Mutating an antibody Fv against a bacterial Se/S carrier-like protein

One loop arginine stands out at this site, surrounded by acidic and aromatic side chains from the antibody. The target is a bacterial putative Se/S carrier protein-like domain-containing protein.

Target sequence: MKESYSVVIFYSTSAAIKTESLAKKVKLEVKLIPVPRHLSSDCGICLRFNSEDKQKIEEILKENKIEYENIYKI

Starting Fv: VH: EVQLVQSGAEVKKPGSSVKVSCKASGYSLDKYGISWVRQAPGQGLEWMGEIEDFIDATYYAQKFQGRVTITADESTSTAYMELSSLRSEDTAVYYCARFSNGGYVLDYWGQGTLVTVSS VL: NFMLTQPHSVSESPGKTVTISCTRSSGSFEKHYVQWYQQRPGSAPTTVIYRGNNRPSGVPDRFSGSIDSSSNSASLTISGLKTEDEADYYCQSSDKELKVDVFGGGTKLTVL

A model of the two together, with the target as the first chain:
């Protein structure tokens, strides 16, 4: 069965990098990628994660008070 | 230096399929999309579709939906476009081109692959 | 999908200025950007303008782009025309909702 990805769009590169670091500490599979062409962002990069991990990603963002623009399922 | 090198010209019969390759060098496929654009003799450019391998996503023009399959193999830095159920009006030069998300532009183009469909 | 409409051909003398139009049938260029490509016979296209009015390195500043929101059109302007500018020119834009790109029909520029 093909994996499903989601991305979180940030207002800044530093927020994306911080979230990547925190997600990796709890062993989530994540990657910094270019923002997909249909989602345009001033920041230019975003964090890709497996869609099944959405709640865990949301918890990281909330617990660490990281501002983000949106989360999109790809 | 960035280069896109395509497979050689092909002559096909109606009803068959063609698969054109596009080998990328000088950059990583996980940083850019690859679009496919064709041009029939004496005609304009026609966008067919694109792959953004870094999110495992493909996009297709409605005209080609169901006949075109675009894939990539990151280990060989190669993208592929396969067009099925060929007709004579599919005779064209097929280009691959790199999509830059930052520039929002097709910034490097392959040399083109002529596909001729004739009886 | 939307369409991009360009004049079939334009011509102008060396040293003069030409403008090539590109009209978008729906949606706006402000949110979807416009790119311009030059294609000489027998060659792959090359970029002359991206994101409305940006020039890649190596493209002379006599190439410029603009957008007119009132007519939902974009323009490529080439001043100080040279014979080497004789080529086909294509505009291109996107539909981000449908996740597709569209090229205009192309404009043949003749420099005489």
């Amino acid at each position: 069965m093909k994996e499903s990805y989601s991305v979180v769009i940030f207002y800044s590169t530093s927020a994306a990098i911080k979230t990547e670091s925190l997600a990796k500490k709890v062993k989530l599979e994540v990657k910094l990628i270019p923002v997909p062409r249909h989602l345009s962002s001033d920041c230019g990069i975003c964090l890709r994660f497996n869609s099944e991990d959405k709640q865990k990603i949301e918890e990281i963002l909330k617990e660490n008070k990281i501002e983000y623009e949106n989360i999109y399922k790809i | 230096e960035v280069q896109l090198v395509q497979s050689g010209a092909e002559v096909k019969k109606p009803g068959s399929s063609v698969k054109v390759s596009c080998k990328a060098s000088g950059y990583s496929l996980d940083k850019y999309g690859i679009s496919w654009v064709r041009q029939a003799p004496g005609q304009g450019l026609e966008w067919m579709g694109e792959i953004e391998d870094f999110i495992d996503a493909t996009y297709y023009a409605q005209k080609f939906q169901g006949r075109v399959t675009i894939t990539a193999d990151e280990s060989t830095s190669t993208a592929y476009m396969e067009l099925s159920s060929l007709r004579s009006e599919d005779t064209a030069v097929y280009y691959c081109a790199r999509f830059s998300n930052g520039g929002y532009v097709l910034d490097y183009w392959g040399q083109g692959t002529l596909v001729t469909v004739s009886s | 999908n939307f369409m991009l409409t360009q004049p079939h051909s334009v011509s102008e003398s060396p040293g003069k200025t030409v403008t090539i139009s590109c009209t978008r049938s729906s949606g706006s260029f402000e949110k979807h950007y416009v790119q311009w490509y030059q294609q000489r016979p027998g060659s792959a296209p090359t970029t002359v303008i991206y994101r409305g009015n940006n020039r890649p390195s190596g493209v002379p500043d006599r190439f410029s782009g603009s957008i007119d929101s009132s007519s939902n059109s974009a323009s490529l302007t080439i001043s100080g025309l040279k014979t080497e500018d004789e080529a086909d020119y294509y505009c291109q834009s996107s539909d981000k909702e449908l996740k597709v790109d569209v090229f205009g029909g192309g404009t043949k520029l003749t420099v005489l």

Nothing here is measured at the bench: both the structures and the outcomes are computed. Numbering is sequential along each chain rather than by an antibody scheme.

The arginine is target R37. In the starting model it forms salt bridges with heavy-chain E50 and light-chain D101, and lies against heavy-chain Y59 and F99. Heavy-chain E52 and Y104 hydrogen-bond to its backbone. Nearby, heavy-chain F54 covers target strand residues I33 and P34, and heavy-chain I55 meets target P36 and I74. Each design is built on and compared with the baseline, meaning the best sequence so far.

1. Heavy-chain T58A behaves as an improved binder in the prediction. Neither threonine nor alanine keeps a consistent contact with the target from this CDR-H2 position, so the contacts don't explain the gain. A58 joins the baseline.

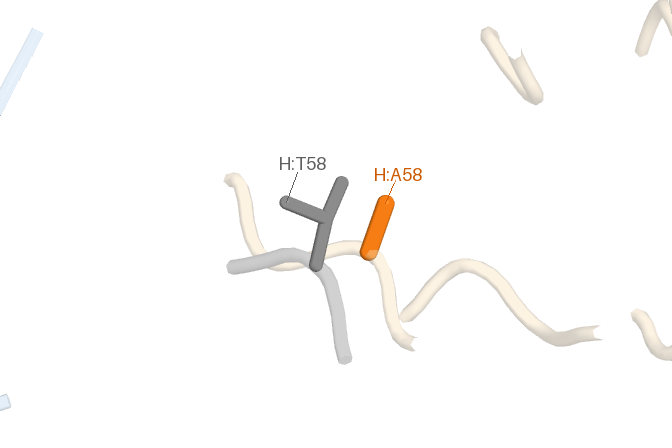
Heavy-chain T58A, old side chain gray and new orange; target residues, blue in other close-ups, are too distant to draw. Throughout, dashed lines are the polar contacts of just the one model drawn; the text goes by what most predictions agree on, which may be fewer bonds.

2. With heavy-chain A58E + Y104S + light-chain D101V, predicted engagement fades sharply, and the complex can't be placed reliably. Heavy-chain A58 has no regular target partner, but Y104 in CDR-H3 bonds to the backbone of target R37, and light-chain D101 in CDR-L3 pairs with its charge. Losing two of the arginine's partners is a plausible cause, though the mutations can't be separated.

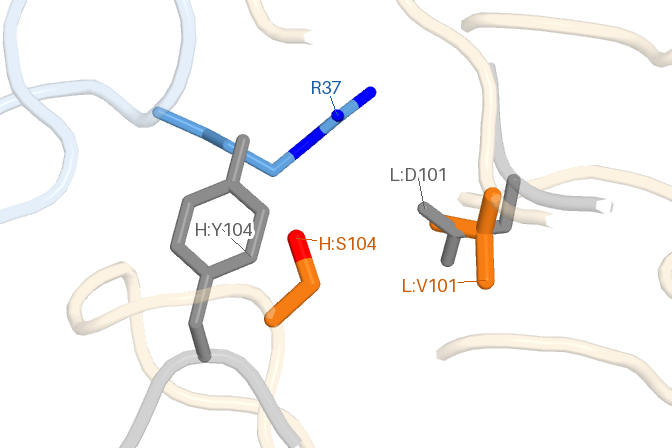
Heavy-chain Y104S + light-chain D101V beside target R37.

3. For heavy-chain I55V + D56I + N101Q, the computed consequence for complex formation is a large loss. In the baseline's CDR-H2, I55 rests on target P36 and I74 while D56 grazes target Y5. N101 in CDR-H3 hydrogen-bonds to the backbone of target V35. No dependable arrangement emerges, so it is only an inference that valine falls short or glutamine overreaches.

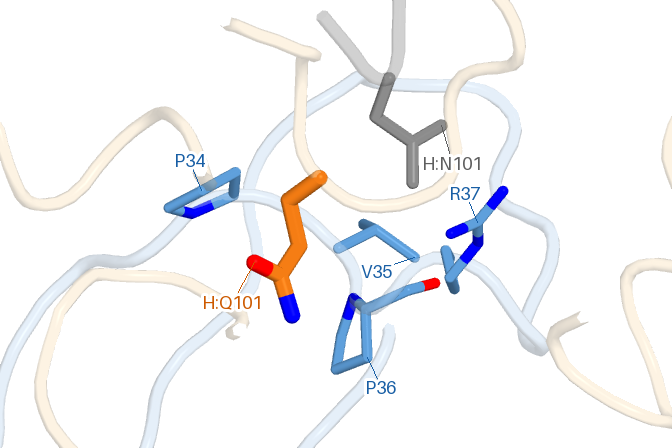
Heavy-chain N101Q laid onto the baseline pose, with target P34, V35, P36 and R37.

4. Looking at heavy-chain F54L + N101D + light-chain K96R, the predicted verdict is strongly unfavorable, with the docking left uncertain. Leucine removes the CDR-H2 ring over target I33 and P34, and aspartate replaces the amide bonded to target V35 with a charged group that can't donate a hydrogen bond. Light-chain K96 only brushes target R37 and H38 in this baseline, making it a less obvious suspect.

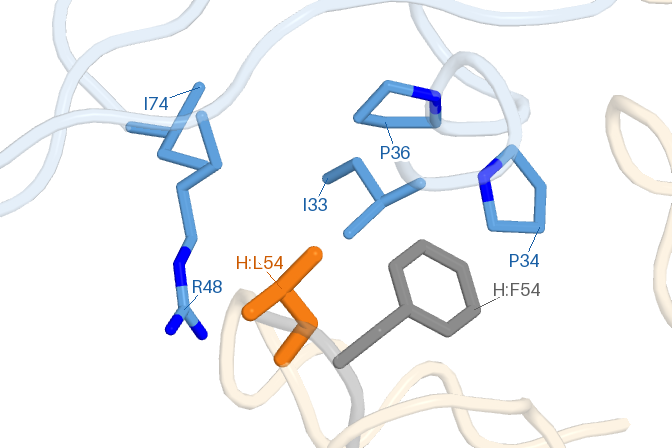
Heavy-chain F54L among target I33, P34, P36, R48 and I74.

5. Checked in silico, heavy-chain F54R + F99Y + light-chain S94T looks like a major downgrade, yielding no trustworthy complex. Arginine brings charge to the position facing nonpolar target I33 and P34, and tyrosine adds a hydroxyl to the CDR-H3 ring against target R37. Light-chain S94 hardly reaches that arginine. Any of the three could contribute.

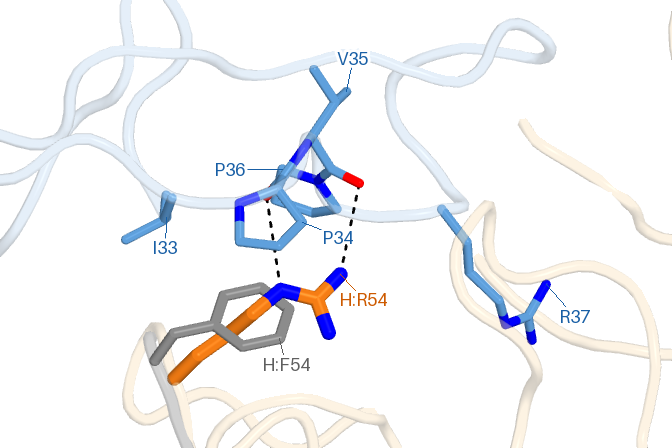
Heavy-chain F54R with target residues I33 through R37.

6. Heavy-chain K31Y + N101H + Y104R is modelled as a badly compromised binder with no settled position. Heavy-chain K31 in CDR-H1 only skims target L32 and P34, whereas the two CDR-H3 residues bond to the target backbone at V35 and R37. Histidine may not reproduce the amide's geometry, and a new arginine could repel target R37.

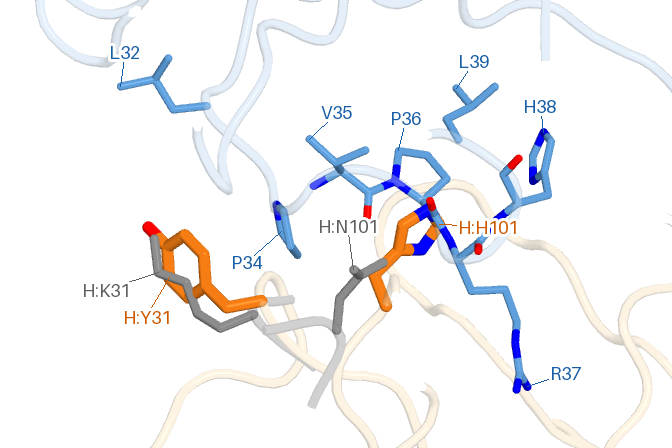
Heavy-chain K31Y + N101H laid onto the baseline pose, near target L32 and P34 through L39.

7. With heavy-chain F54V + Y104K + light-chain D101S, engagement is expected to fall steeply. These remove the ring over target I33 and P34, the tyrosine bonded to target R37, and one of that arginine's salt bridges. The binding mode is unresolved, but less nonpolar cover and a more positive pocket could both hurt.

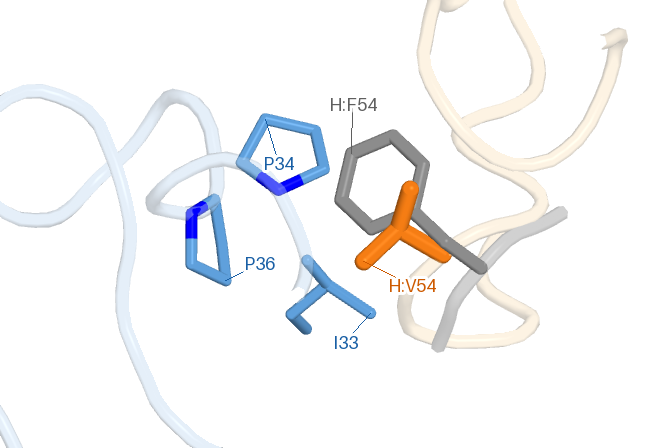
Heavy-chain F54V laid onto the baseline pose, with target I33, P34 and P36.

8. Heavy-chain Y59Q alone brings a large predicted loss in complex formation. The baseline's CDR-H2 tyrosine lies against target R37, and with glutamine the Fv finds no convincing placement. Aromatic faces suit arginine's flat, positive end group, and a flexible amide probably makes a poor substitute.

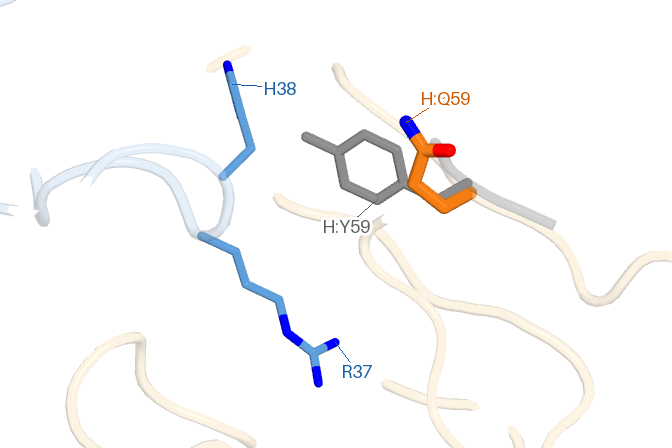
Heavy-chain Y59Q beside target R37 and H38.

9. On heavy-chain E52D, the computed verdict is strongly unfavorable. This CDR-H2 glutamate contacts target P36 and R37 and hydrogen-bonds to the latter's backbone. Aspartate keeps the charge but is one methylene shorter, and no reliable complex results. That suggests reach matters here, however conservative the swap looks.

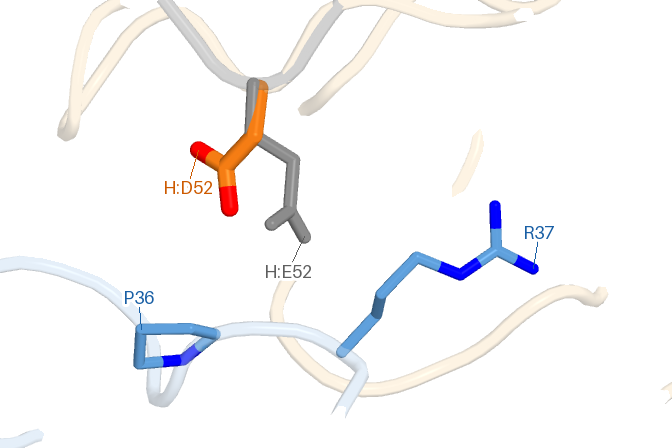
Heavy-chain E52D laid onto the baseline pose, with target P36 and R37.

10. In silico, heavy-chain L29F + K31M + light-chain H32N looks like a major upgrade. Where the CDR-H1 lysine only skims target L32 and P34, methionine settles against target I33 and P34. An uncharged, flexible side chain plausibly suits that nonpolar patch. Heavy-chain position 29 and light-chain position 32 have no lasting target contact before or after, but could help indirectly, so methionine can't take sole credit. All three mutations enter the baseline.

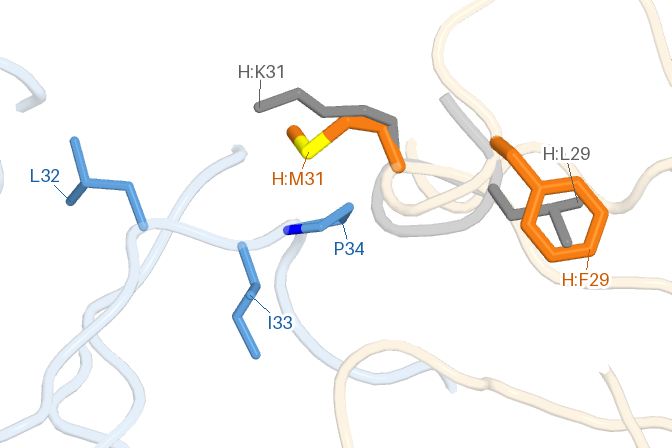
Heavy-chain L29F + K31M with target L32, I33 and P34.

11. Heavy-chain F54E behaves as a severely compromised binder in the model, with no credible docking. Phenylalanine covers target I33 and P34 and has a backbone hydrogen bond to target R48. Glutamate might seem a good partner for that arginine, but the result suggests that nonpolar cover is what this position needs.

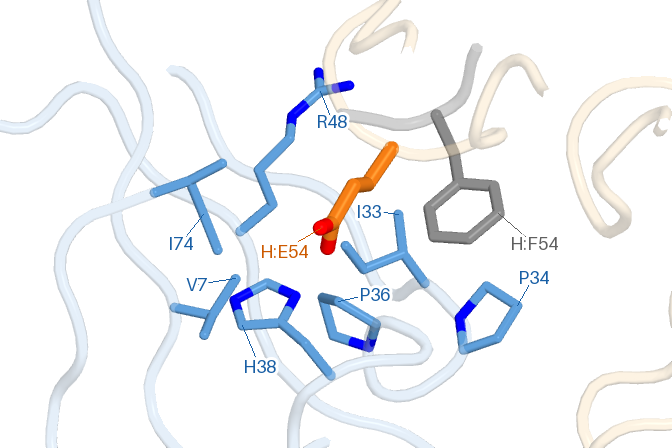
Heavy-chain F54E laid onto the baseline pose, with target residues including I33, P34 and R48.

12. With heavy-chain E50Y, predicted engagement fades. Tyrosine still touches target R37 from CDR-H2, but the salt bridge is gone. Heavy-chain M31 also loses target I33, and heavy-chain Y59 loses target R37. The ring apparently fails to replace the charge, and may shift its neighbors too.

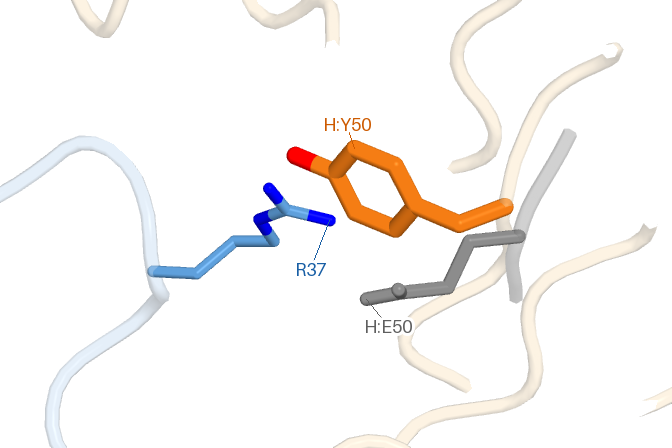
Heavy-chain E50Y beside target R37.

13. The modelled consequence of light-chain D101L is a large loss in complex formation. Leucine contacts target R37 but can't pair with its charge as aspartate does. Light-chain K99 gains a backbone hydrogen bond to that arginine, while heavy-chain E52 loses its hydrogen bond and heavy-chain Y59 its contact. The salt bridge may help position the arginine for its other partners.

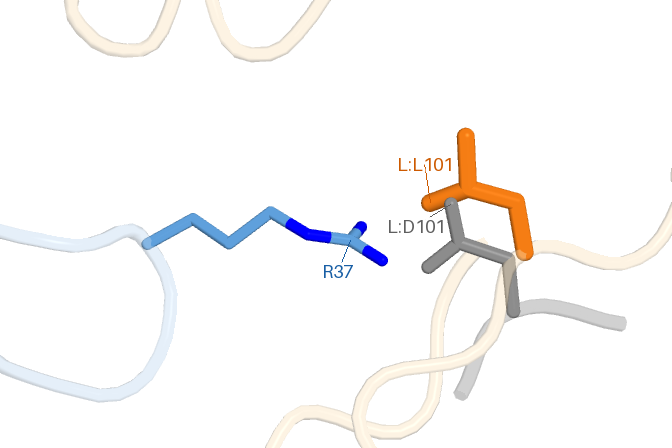
Light-chain D101L beside target R37.

14. Looking at heavy-chain F99D, the predicted verdict is heavily unfavorable. The ring against target R37 is removed, and the complex becomes uncertain. Another acid sounds attractive near arginine, but three are already there. A fourth may repel them while taking away a wall of the pocket.

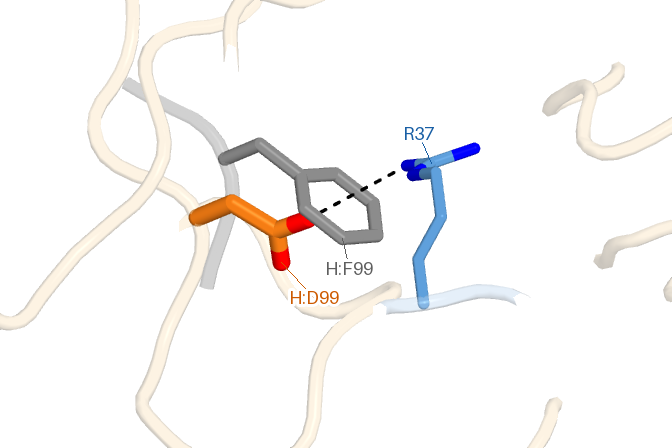
Heavy-chain F99D beside target R37.

15. Checked computationally, heavy-chain Y59F looks like a downgrade. Phenylalanine still lies against target R37, so the contacts don't reveal why the hydroxyl matters. The penalty is milder than glutamine's on the earlier baseline, consistent with the ring doing part of the job.

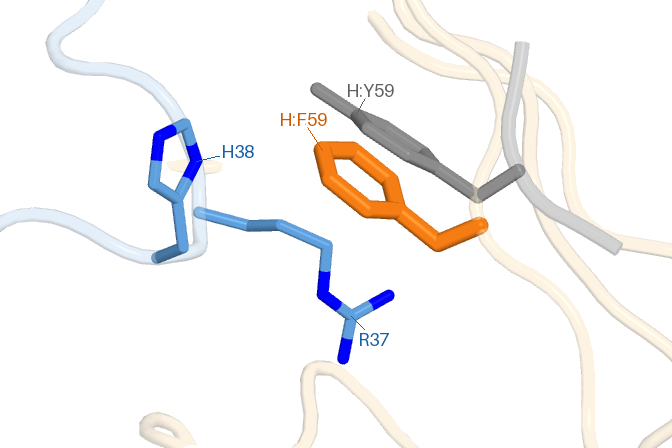
Heavy-chain Y59F beside target R37 and H38.

16. Heavy-chain N101Y + Y104S + light-chain D101V is predicted to be a far poorer binder, without a well-defined complex. In this baseline, heavy-chain N101 touches target P34 and bonds to target V35, heavy-chain Y104 both flanks and bonds to target R37, and light-chain D101 supplies a salt bridge. Crowding from the new tyrosine and a stripped arginine pocket are both possible causes.

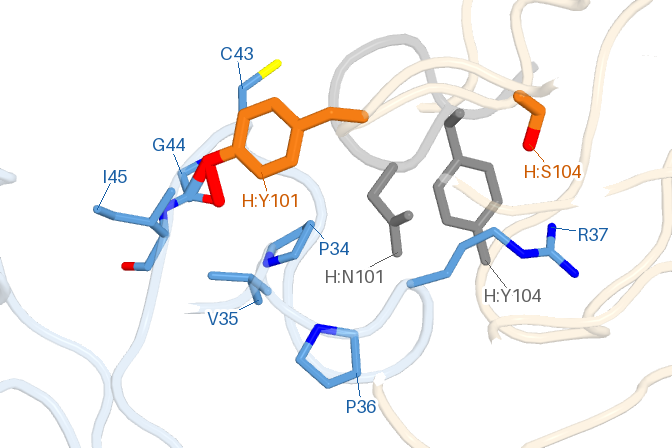
Heavy-chain N101Y + Y104S with target P34 through R37 and C43 through I45.

17. With heavy-chain N101G, engagement is expected to weaken. Glycine keeps neither asparagine's contact with target P34 nor its hydrogen bond to the target V35 backbone. Those losses probably account for the drop, although a more flexible CDR-H3 could contribute.

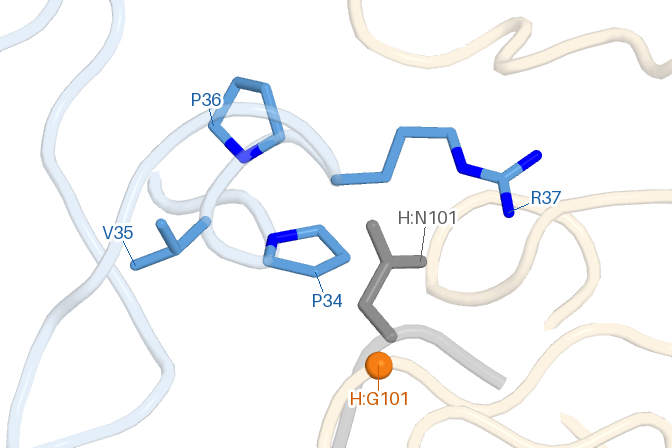
Heavy-chain N101G with target P34, V35, P36 and R37.

Design 10 ranks best overall, carrying heavy-chain L29F + K31M + T58A + light-chain H32N. It is predicted to bind far better than the starting Fv, with moderate confidence in the modelled interface.

Final Fv: VH: EVQLVQSGAEVKKPGSSVKVSCKASGYSFDMYGISWVRQAPGQGLEWMGEIEDFIDAAYYAQKFQGRVTITADESTSTAYMELSSLRSEDTAVYYCARFSNGGYVLDYWGQGTLVTVSS VL: NFMLTQPHSVSESPGKTVTISCTRSSGSFEKNYVQWYQQRPGSAPTTVIYRGNNRPSGVPDRFSGSIDSSSNSASLTISGLKTEDEADYYCQSSDKELKVDVFGGGTKLTVL

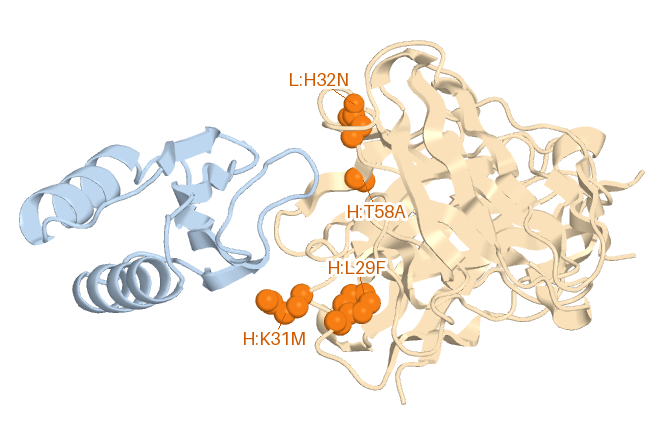
The final complex, target pale blue and binder pale orange, with side chains that differ from the start as orange spheres.

The predictions favor an acidic, aromatic pocket around target R37. Keep heavy-chain E50 and light-chain D101 for salt bridges, and the full length of heavy-chain E52 for reaching the backbone. Keep rings at heavy-chain 59 and 99, with tyrosine preferred at 59. Heavy-chain Y104 also lines this pocket, though it is only ever mutated alongside other residues.

Over target I33 and P34, the models prefer nonpolar side chains: heavy-chain F54 and, with its contribution not isolated, heavy-chain M31. The small amide of heavy-chain N101 suits the target backbone at V35. Heavy-chain D30 pairs with target K31 and heavy-chain I55 covers target P36 and I74, but neither is tested alone. The changes to avoid, on these predictions, are putting charge at heavy-chain 54, trading the pocket's acids for uncharged bulk or its rings for polar groups, and shortening the side chains that reach the target backbone.